Interviewer: The target is a bacterial non-heme iron oxygenase ferredoxin subunit: MGEFVKVAKTSDIPAGTVKSFVVENEVIAIFNLNNNYYALKDQCSHMELPLSDGILEDDIIVCAYHGAEFDIKTGDVLCMPAVEPVESFEVKVEDEQIYVSID

The starting nanobody, numbered sequentially along its chain, is: QVQLVESGGGLVQPGGSLRLSCVASGFTGSNDIANWFRQAPGKEREFVAGVNLETGVTYYADSVKGRFTVSRDDAKNTVYLQMNSLKPEDTGVYYCKRVNFGERLLLWGQGTQVTVSS

A model of the two together, with the target as the first chain:
């Protein structure tokens, strides 16, 4: 069981956007979908490019250059060329603060 | 204005074939992706096949590999999906999706119905 680490305020990540943060030596992409927050490793499983540089379409992140698509809630692959999911992390929001558990 | 229009859907018997077309207008620039998705009633939309139009590399979902082929006609700005050996489980609305990274543009077509039944 990993400890939750404060990463950002909810105001740092407007709805419909994604932002990149360094948390305990991990680079984490945090997504805001209608004020629900999700966290994935900020690295596309296909080419190691930052997911946060891609195009966010609702609950789908489209990776730059090669167009791999992932579900932001689970990290599951939705579209080739990726074949492996992206690691997801548990997110908790308390008092307008966003916490992430890295393990 | 940028538009995608799918066509070529219809009713076909199991084992038959259909060819879908996705015509794009207004797209310019580099690094385009063209993908086909489908959605059966009551199910989530799923990836079927796609092509990176810059590199020519194609991709297929396991469920259609060997039966479906993506091709293109760049002069007509059209991407095709050739569907052979169709099965009832291929029934659904087929959508094309185009991604243009230079313009940061994602666009879906309206969909074309494919029905495979005896």
């Amino acid at each position: 069981m990993g400890e939750f680490v404060k990463v950002a305020k909810t105001s740092d990540i407007p709805a419909g956007t994604v932002k990149s943060f360094v948390v305990e030596n991990e680079v984490i992409a945090i997504f805001n979908l209608n004020n629900n927050y999700y966290a994935l490793k900020d690295q596309c499983s296909h080419m190691e490019l930052p997911l946060s540089d891609g195009i966010l379409e609702d609950d789908i992140i489209v990776c730059a250059y090669h167009g791999a698509e992932f579900d932001i809630k689970t990290g599951d692959v939705l579209c080739m060329p990726a074949v492996e999911p992206v690691e997801s992390f548990e997110v908790k929001v308390e008092d307008e603060q966003i916490y992430v558990s890295i393990d | 204005q940028v538009q995608l229009v799918e066509s070529g859907g219809g009713l076909v018997q199991p084992g038959g074939s259909l060819r879908l077309s996705c015509v794009a207008s207004g797209f310019t620039g580099s690094n385009d992706i063209a993908n086909w998705f489908r959605q059966a009633p009551g199910k989530e939309r799923e990836f079927v096949a796609g092509v990176n139009l810059e590199t020519g590399v194609t991709y297929y979902a396991d469920s259609v590999k060997g039966r479906f082929t993506v091709s293109r006609d760049d002069a007509k700005n059209t991407v095709y999906l050739q569907m052979n050996s169709l099965k009832p489980e291929d029934t659904g609305v087929y959508y094309c999706k185009r991604v243009n990274f230079g313009e940061r543009l994602l666009l879906w077509g309206q969909g074309t119905q494919v029905t495979v039944s005896s």

Designer: All structures and binding effects here are computed predictions, not experimental findings.

Interviewer: So if I introduce N31S+I33L into the binder, does binding go down?

Designer: Yes, it is predicted to drop. In the binder's CDR1 loop, N31 grazes target Y65 and I33 rests against target H66. With one shortened and the other branched differently, no reliable binding pose emerges to explain the loss. The starting design remains the current lead.

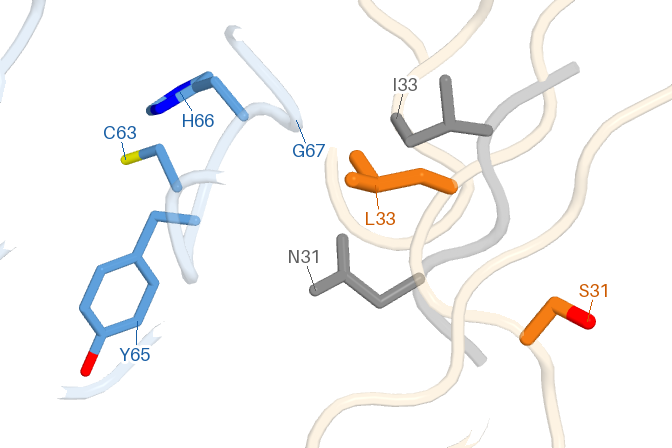
N31S+I33L near target Y65 and H66, with old side chains gray, new ones orange and target residues blue. Only one of the repeated predictions is pictured each time, with dashes for its possible hydrogen bonds; the description keeps to bonds found in a majority of the models.

Interviewer: Suppose K97T+F101I+R104K were introduced. What would happen to binding?

Designer: It would probably weaken. In CDR3, K97 forms salt bridges with target E57 and E69, F101 covers a patch including target I55, A64 and Y65, and R104 hydrogen-bonds to the target's G54 backbone. The new contacts are uncertain, but threonine cannot form salt bridges, which may contribute. None of these changes stays.

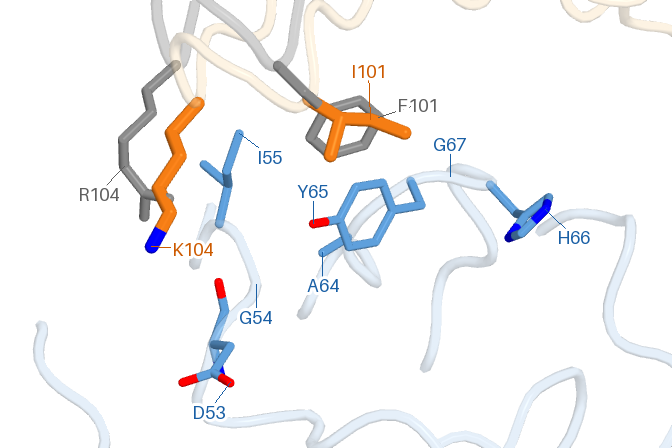
F101I+R104K near target G54, I55, A64 and Y65.

Interviewer: Does the Y59I+L106T variant still hold onto the target as well as before?

Designer: No, it is predicted to hold on less well, so the current lead stands. Y59 in CDR2 lies against target M80 and P81, and L106 in CDR3 against target I55 and E57. Losing a ring and a leucine could thin both contacts, though the variant cannot be placed with confidence.

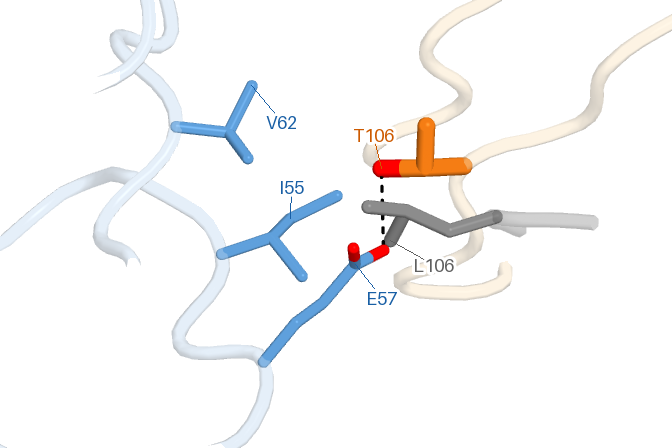
L106T beside target I55, E57 and V62.

Interviewer: Sort I33L+Y59H+K97N into one of three bins: stronger binder, weaker binder, or no change.

Designer: Weaker binder, by prediction, and it is set aside. It reshapes the contact with target H66, offers target M80 and P81 a smaller, more polar ring, and removes the charge facing target E57 and E69. Without a dependable pose, any of these could be responsible.

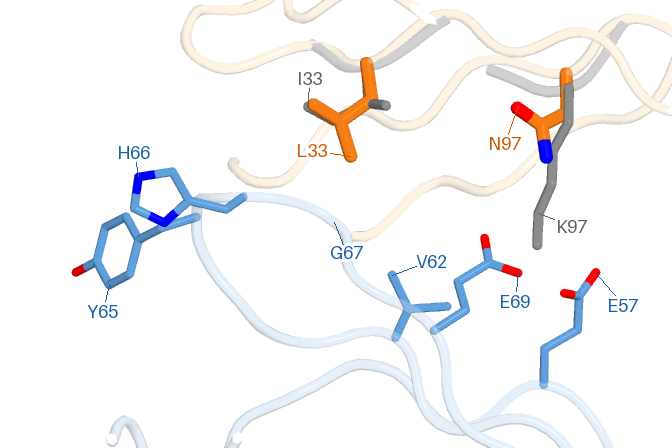
I33L+K97N near target E57, H66 and E69.

Interviewer: If I introduce F101L+L106I, does binding go down?

Designer: No, predicted binding goes up, and this becomes the current lead. Binder F101 spreads over target I55, V62, C63, A64, Y65 and G67, whereas leucine settles against A64. Binder I106 keeps the contacts with target I55 and E57, while binder I33 loosens from target H66. Less packing does not explain a gain, and neither change can be credited alone.

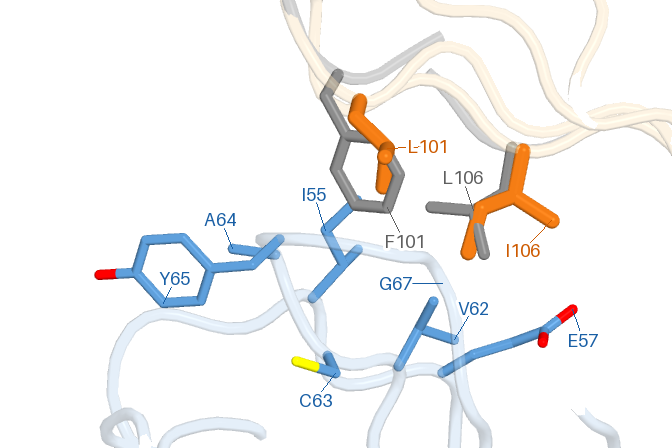
F101L+L106I beside target I55, E57 and A64.

Interviewer: Suppose L101V+R104W+I106W went into that design. What would happen?

Designer: Binding would probably weaken sharply, so these are dropped. Binder R104 now hydrogen-bonds to the backbone of target D53 and G54 and leans on I55. Tryptophan is unlikely to reproduce those bonds, two bulky rings may crowd target I55, and valine may fall short of target A64. No convincing pose is available to check this.

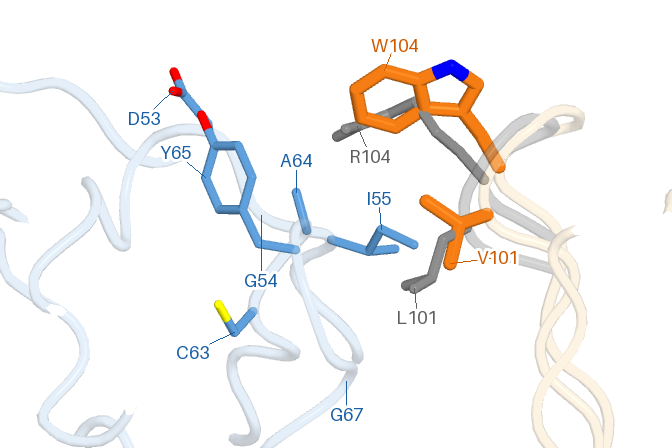
L101V+R104W near target D53, G54, I55 and A64.

Interviewer: Does Y59R+L101I+R104F hold on as well as the current lead?

Designer: No, it is expected to hold on far less well, and is discarded. Its placement is unclear, but phenylalanine at 104 has no side-chain donor for the target's D53 and G54 backbone. Arginine at 59 also brings charge to the target's nonpolar M80 and P81, while isoleucine alters the shape facing target A64.

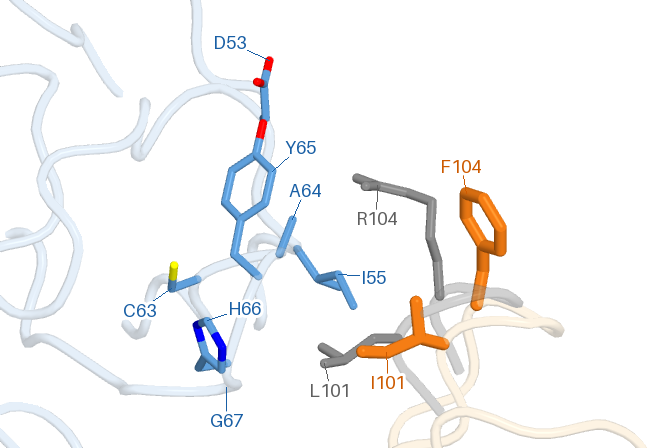
L101I+R104F near target D53, I55 and A64.

Interviewer: Which bin takes I33V+L101F+I106T: stronger, weaker, or no change?

Designer: Essentially no change in predicted binding, so the current lead stays. Binder V33 skims target H66 and G67, as isoleucine does. F101 extends beyond target A64 to Y65, H66 and G67, and T106 keeps target I55 while hydrogen-bonding to E57. Binder K97 and V99 gain packing with target E69 and V62 respectively, but R104 loses its packing with target I55. These shifts may cancel.

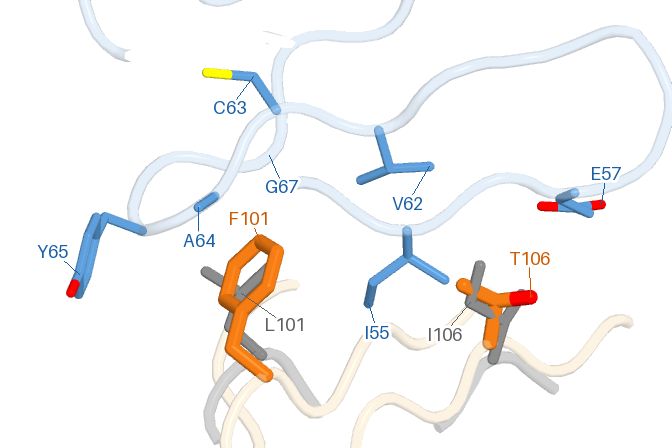
L101F+I106T beside target I55, E57, A64 and Y65.

Interviewer: So if I introduce I33L+L101V, does binding go down?

Designer: Yes, it drops steeply in the prediction, and neither is kept. Binder I33 only brushes target H66 and G67, while L101 sits against target A64. Shorter valine might lose that reach, or leucine might fit poorly at 33, but there is no trustworthy complex to tell these apart.

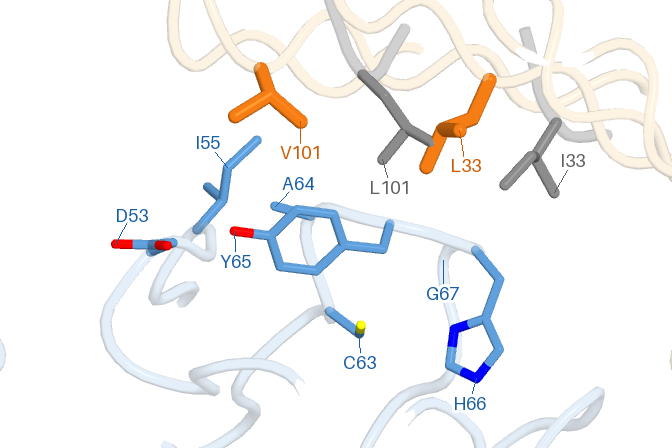
I33L+L101V near target A64, H66 and G67.

Interviewer: Suppose Y59F+L101F+I106D were introduced. How would binding respond?

Designer: It would likely weaken greatly, leaving the current lead in place. Position 59 keeps a ring for target M80 and P81, and 101 regains one near target A64. Aspartate at 106, however, puts negative charge where isoleucine meets target I55 and acidic E57. Repulsion is plausible, though the change is not isolated and the pose is unresolved.

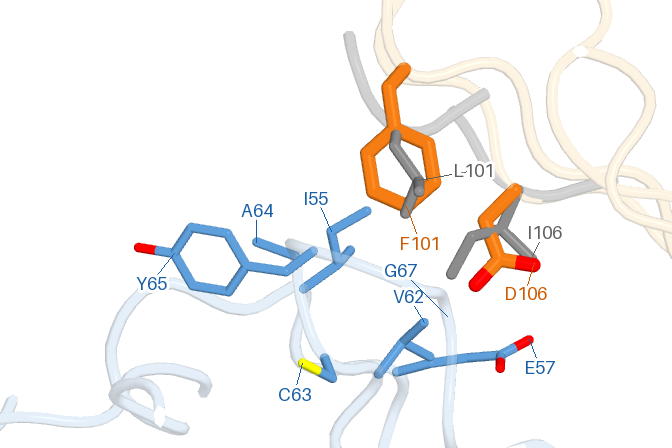
L101F+I106D near target I55, E57 and A64.

Interviewer: Does the I33V+V99F variant still hold on as well?

Designer: No, its modelled hold is much weaker, and it is left behind. Binder V99, in CDR3, lightly touches target I55, V62 and E69, where a rigid ring may not fit. I33V, near target H66, appears in an earlier neutral combination, so suspicion leans toward V99F, without a firm pose to confirm it.

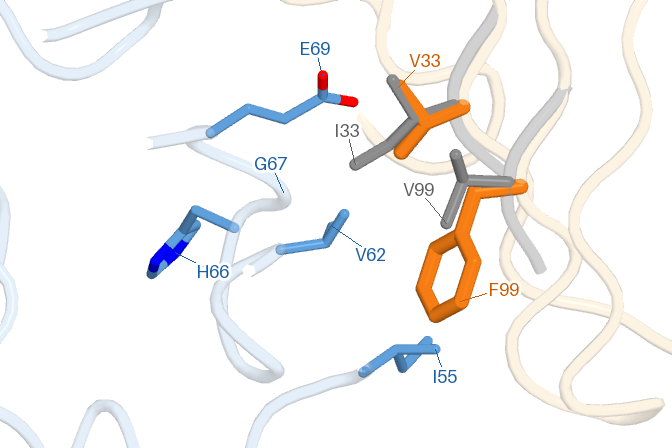
I33V+V99F near target V62, H66 and E69.

Interviewer: Sort Y59F+L101G+I106A: stronger binder, weaker binder, or no change.

Designer: A much weaker binder, as computed, so nothing carries forward. Glycine removes the side chain meeting target A64, and alanine trims the one meeting target I55 and E57. Position 59 loses only its hydroxyl. Lost CDR3 packing is a reasonable guess, although the variant finds no clear seat.

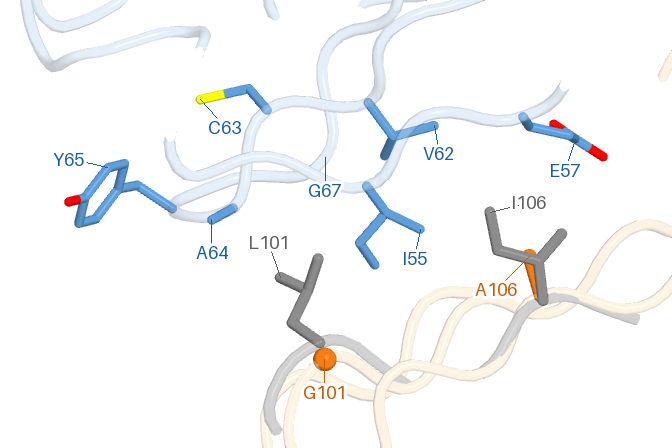
L101G+I106A near target I55, E57 and A64.

Interviewer: If I introduce D32N+Y59W+V99K, does binding go down?

Designer: No, it is predicted to go up, and all three join the current lead. Where binder V99 makes only glancing contact, lysine forms a salt bridge with target E69 and a hydrogen bond to the G67 backbone. W59 lays a broader ring on target M80 and P81, while position 32 in CDR1 has no stable contact either way. Binder L101 also gains packing with target G67, and I106 with target V62. The lysine is an appealing explanation, but this step does not isolate it.

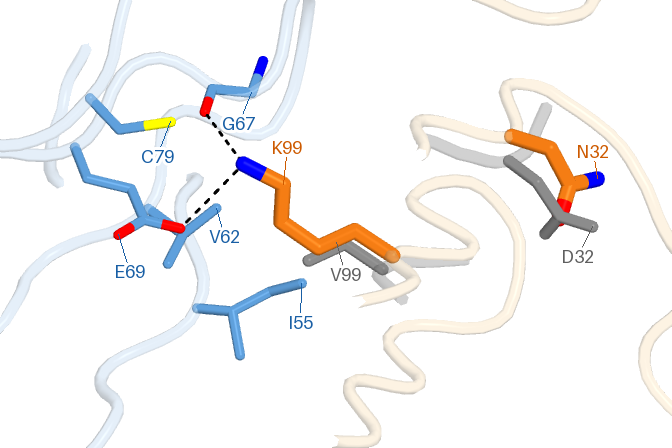
D32N+V99K with target V62, G67 and E69.

Interviewer: Suppose W59Y+L101F were introduced now. What would happen?

Designer: Binding would probably weaken, so W59 and L101 stay. Tyrosine still meets target M80 and P81. Phenylalanine keeps target A64 and G67, gives up H66 and adds I55, V62 and Y65, while binder K99 gains packing with target V62 and E69. The smaller ring at 59 or the lost H66 contact may matter, but wider contact evidently does not guarantee a better prediction.

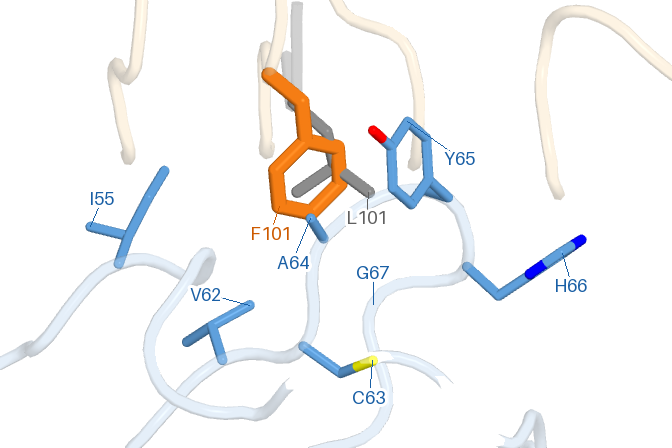
L101F beside target A64, Y65, H66 and G67.

Interviewer: Does W59G+K99D+I106L hold onto the target as well as before?

Designer: No, it is predicted to hold on far less well, and is not kept. Glycine removes the ring covering target M80 and P81, and aspartate sets a like charge near target E69. Either seems more disruptive than leucine beside target I55, E57 and V62, though the new arrangement is uncertain.

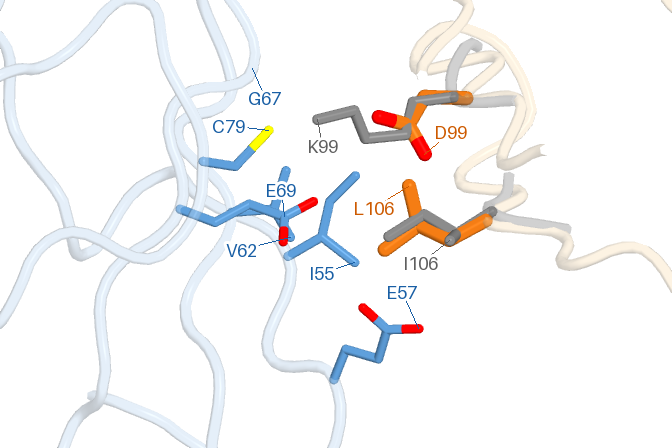
K99D+I106L near target I55, E57, G67 and E69.

Interviewer: Where does S30G+I33V+A34S belong: stronger, weaker, or no change?

Designer: No appreciable change is predicted, and the current lead stands. In CDR1, positions 30 and 34 make no lasting target contact before or after, and 33 still just grazes target H66. These small swaps probably matter little because they lie at or beyond the interface's edge.

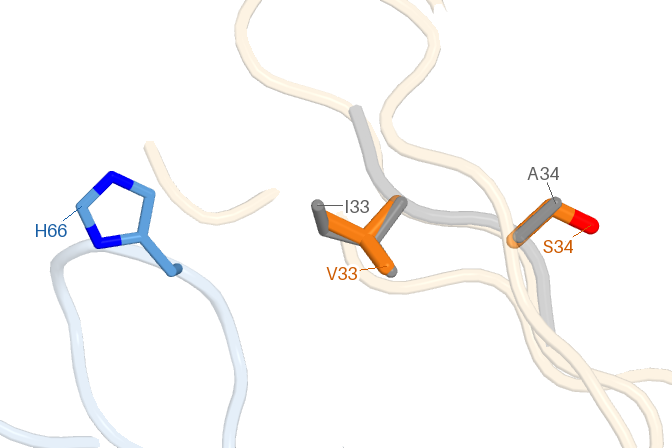
I33V+A34S with target H66.

Interviewer: So if I introduce N52D+E54D, does binding go down?

Designer: No, modelled binding goes up, making this the current lead. In CDR2, N52 has no persistent target contact, whereas D52 lightly touches target H66. Binder position 54 has none with either acid. An aspartate near a histidine could be favorable, but so faint a contact does not really explain the gain.

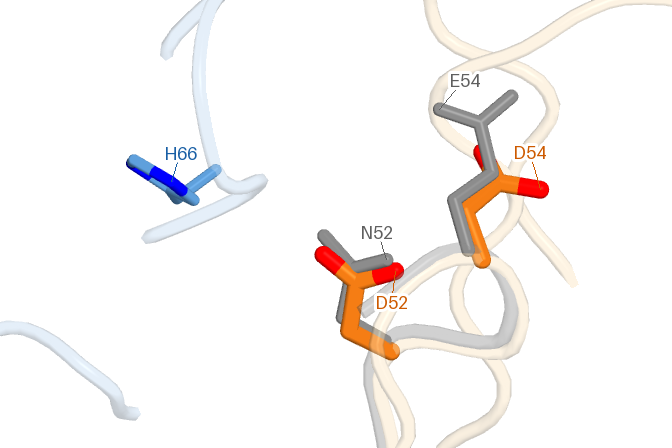
N52D+E54D with target H66.

Interviewer: Suppose K97R+L101W were introduced. What would happen to binding?

Designer: It would probably fall sharply, so both are dropped. Arginine keeps the charge facing target E57 and E69 but alters its reach and shape. Tryptophan is much bulkier than the leucine lying against target A64, H66 and G67. Either could spoil the fit, and no reliable pose shows which.

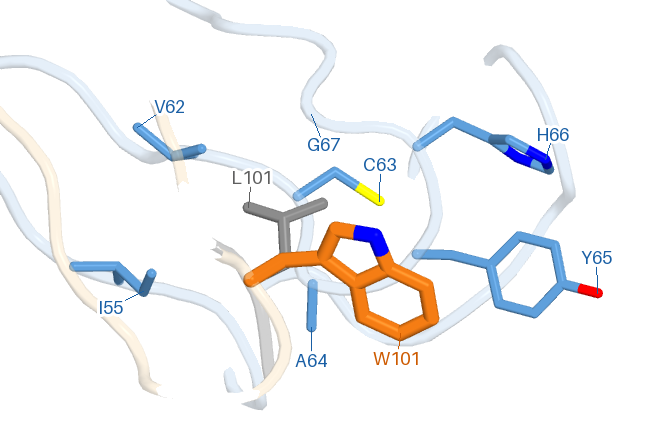
L101W near target A64, H66 and G67.

Interviewer: Does the D52W+K97H variant still hold on as well?

Designer: No, its predicted hold is far weaker, and the current lead stays. Histidine is shorter than lysine and mostly uncharged, so it probably cannot bridge target E57 and E69. Tryptophan also adds bulk near target H66. With the complex poorly defined, both explanations remain inferences.

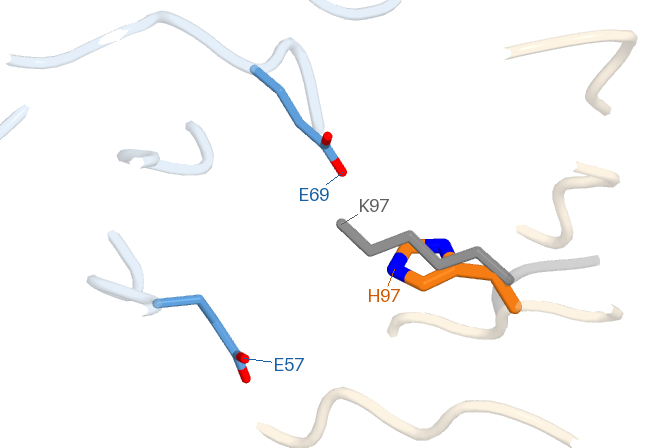
K97H near target E57 and E69.

Interviewer: Which design comes out best overall?

Designer: The one carrying D32N+N52D+E54D+Y59W+V99K+F101L+L106I. It is predicted to bind far better than the start, with moderate confidence in its interface.

Its sequence is: QVQLVESGGGLVQPGGSLRLSCVASGFTGSNNIANWFRQAPGKEREFVAGVDLDTGVTWYADSVKGRFTVSRDDAKNTVYLQMNSLKPEDTGVYYCKRKNLGERLILWGQGTQVTVSS

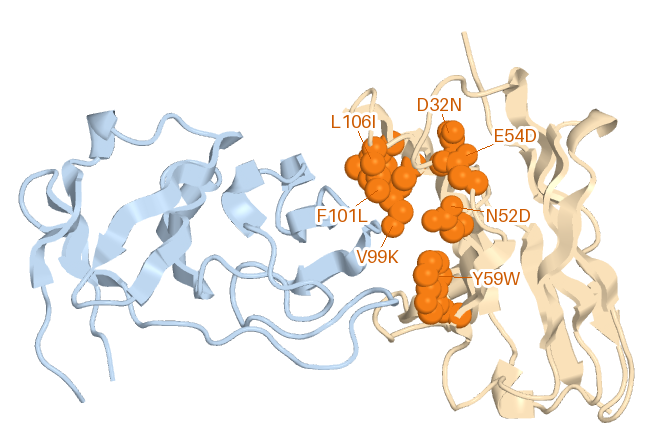
The whole final complex, with the target pale blue, the binder pale orange and side chains that differ from the start as orange spheres.

Interviewer: What does this target want from a binder?

Designer: The predictions favor lysines facing its acidic strand residues: binder K97 pairs with target E57 and E69, and K99 reaches target E69 and the G67 backbone. They also favor keeping R104 for the target's D53 and G54 backbone, while the unchanged framework W108 hydrogen-bonds to target E57.

For packing, they favor a broad aromatic at binder 59 over target M80 and P81, with framework F37 and F47 beside target C79. Medium-sized nonpolar side chains suit CDR3: leucine at 101 against target A64, H66 and G67, and isoleucine at 106 against target I55, E57 and V62, although F101 with T106 is tolerated in one combination. Aspartates at binder 52 and 54 help as a pair, for unclear reasons.

The predictions disfavor combinations that replace K97 or R104, put acids at 99 or 106, strip the packing side chains, or add phenylalanine at 99 or tryptophan at 101 or 106. Those changes always come with others, so each individual warning is tentative.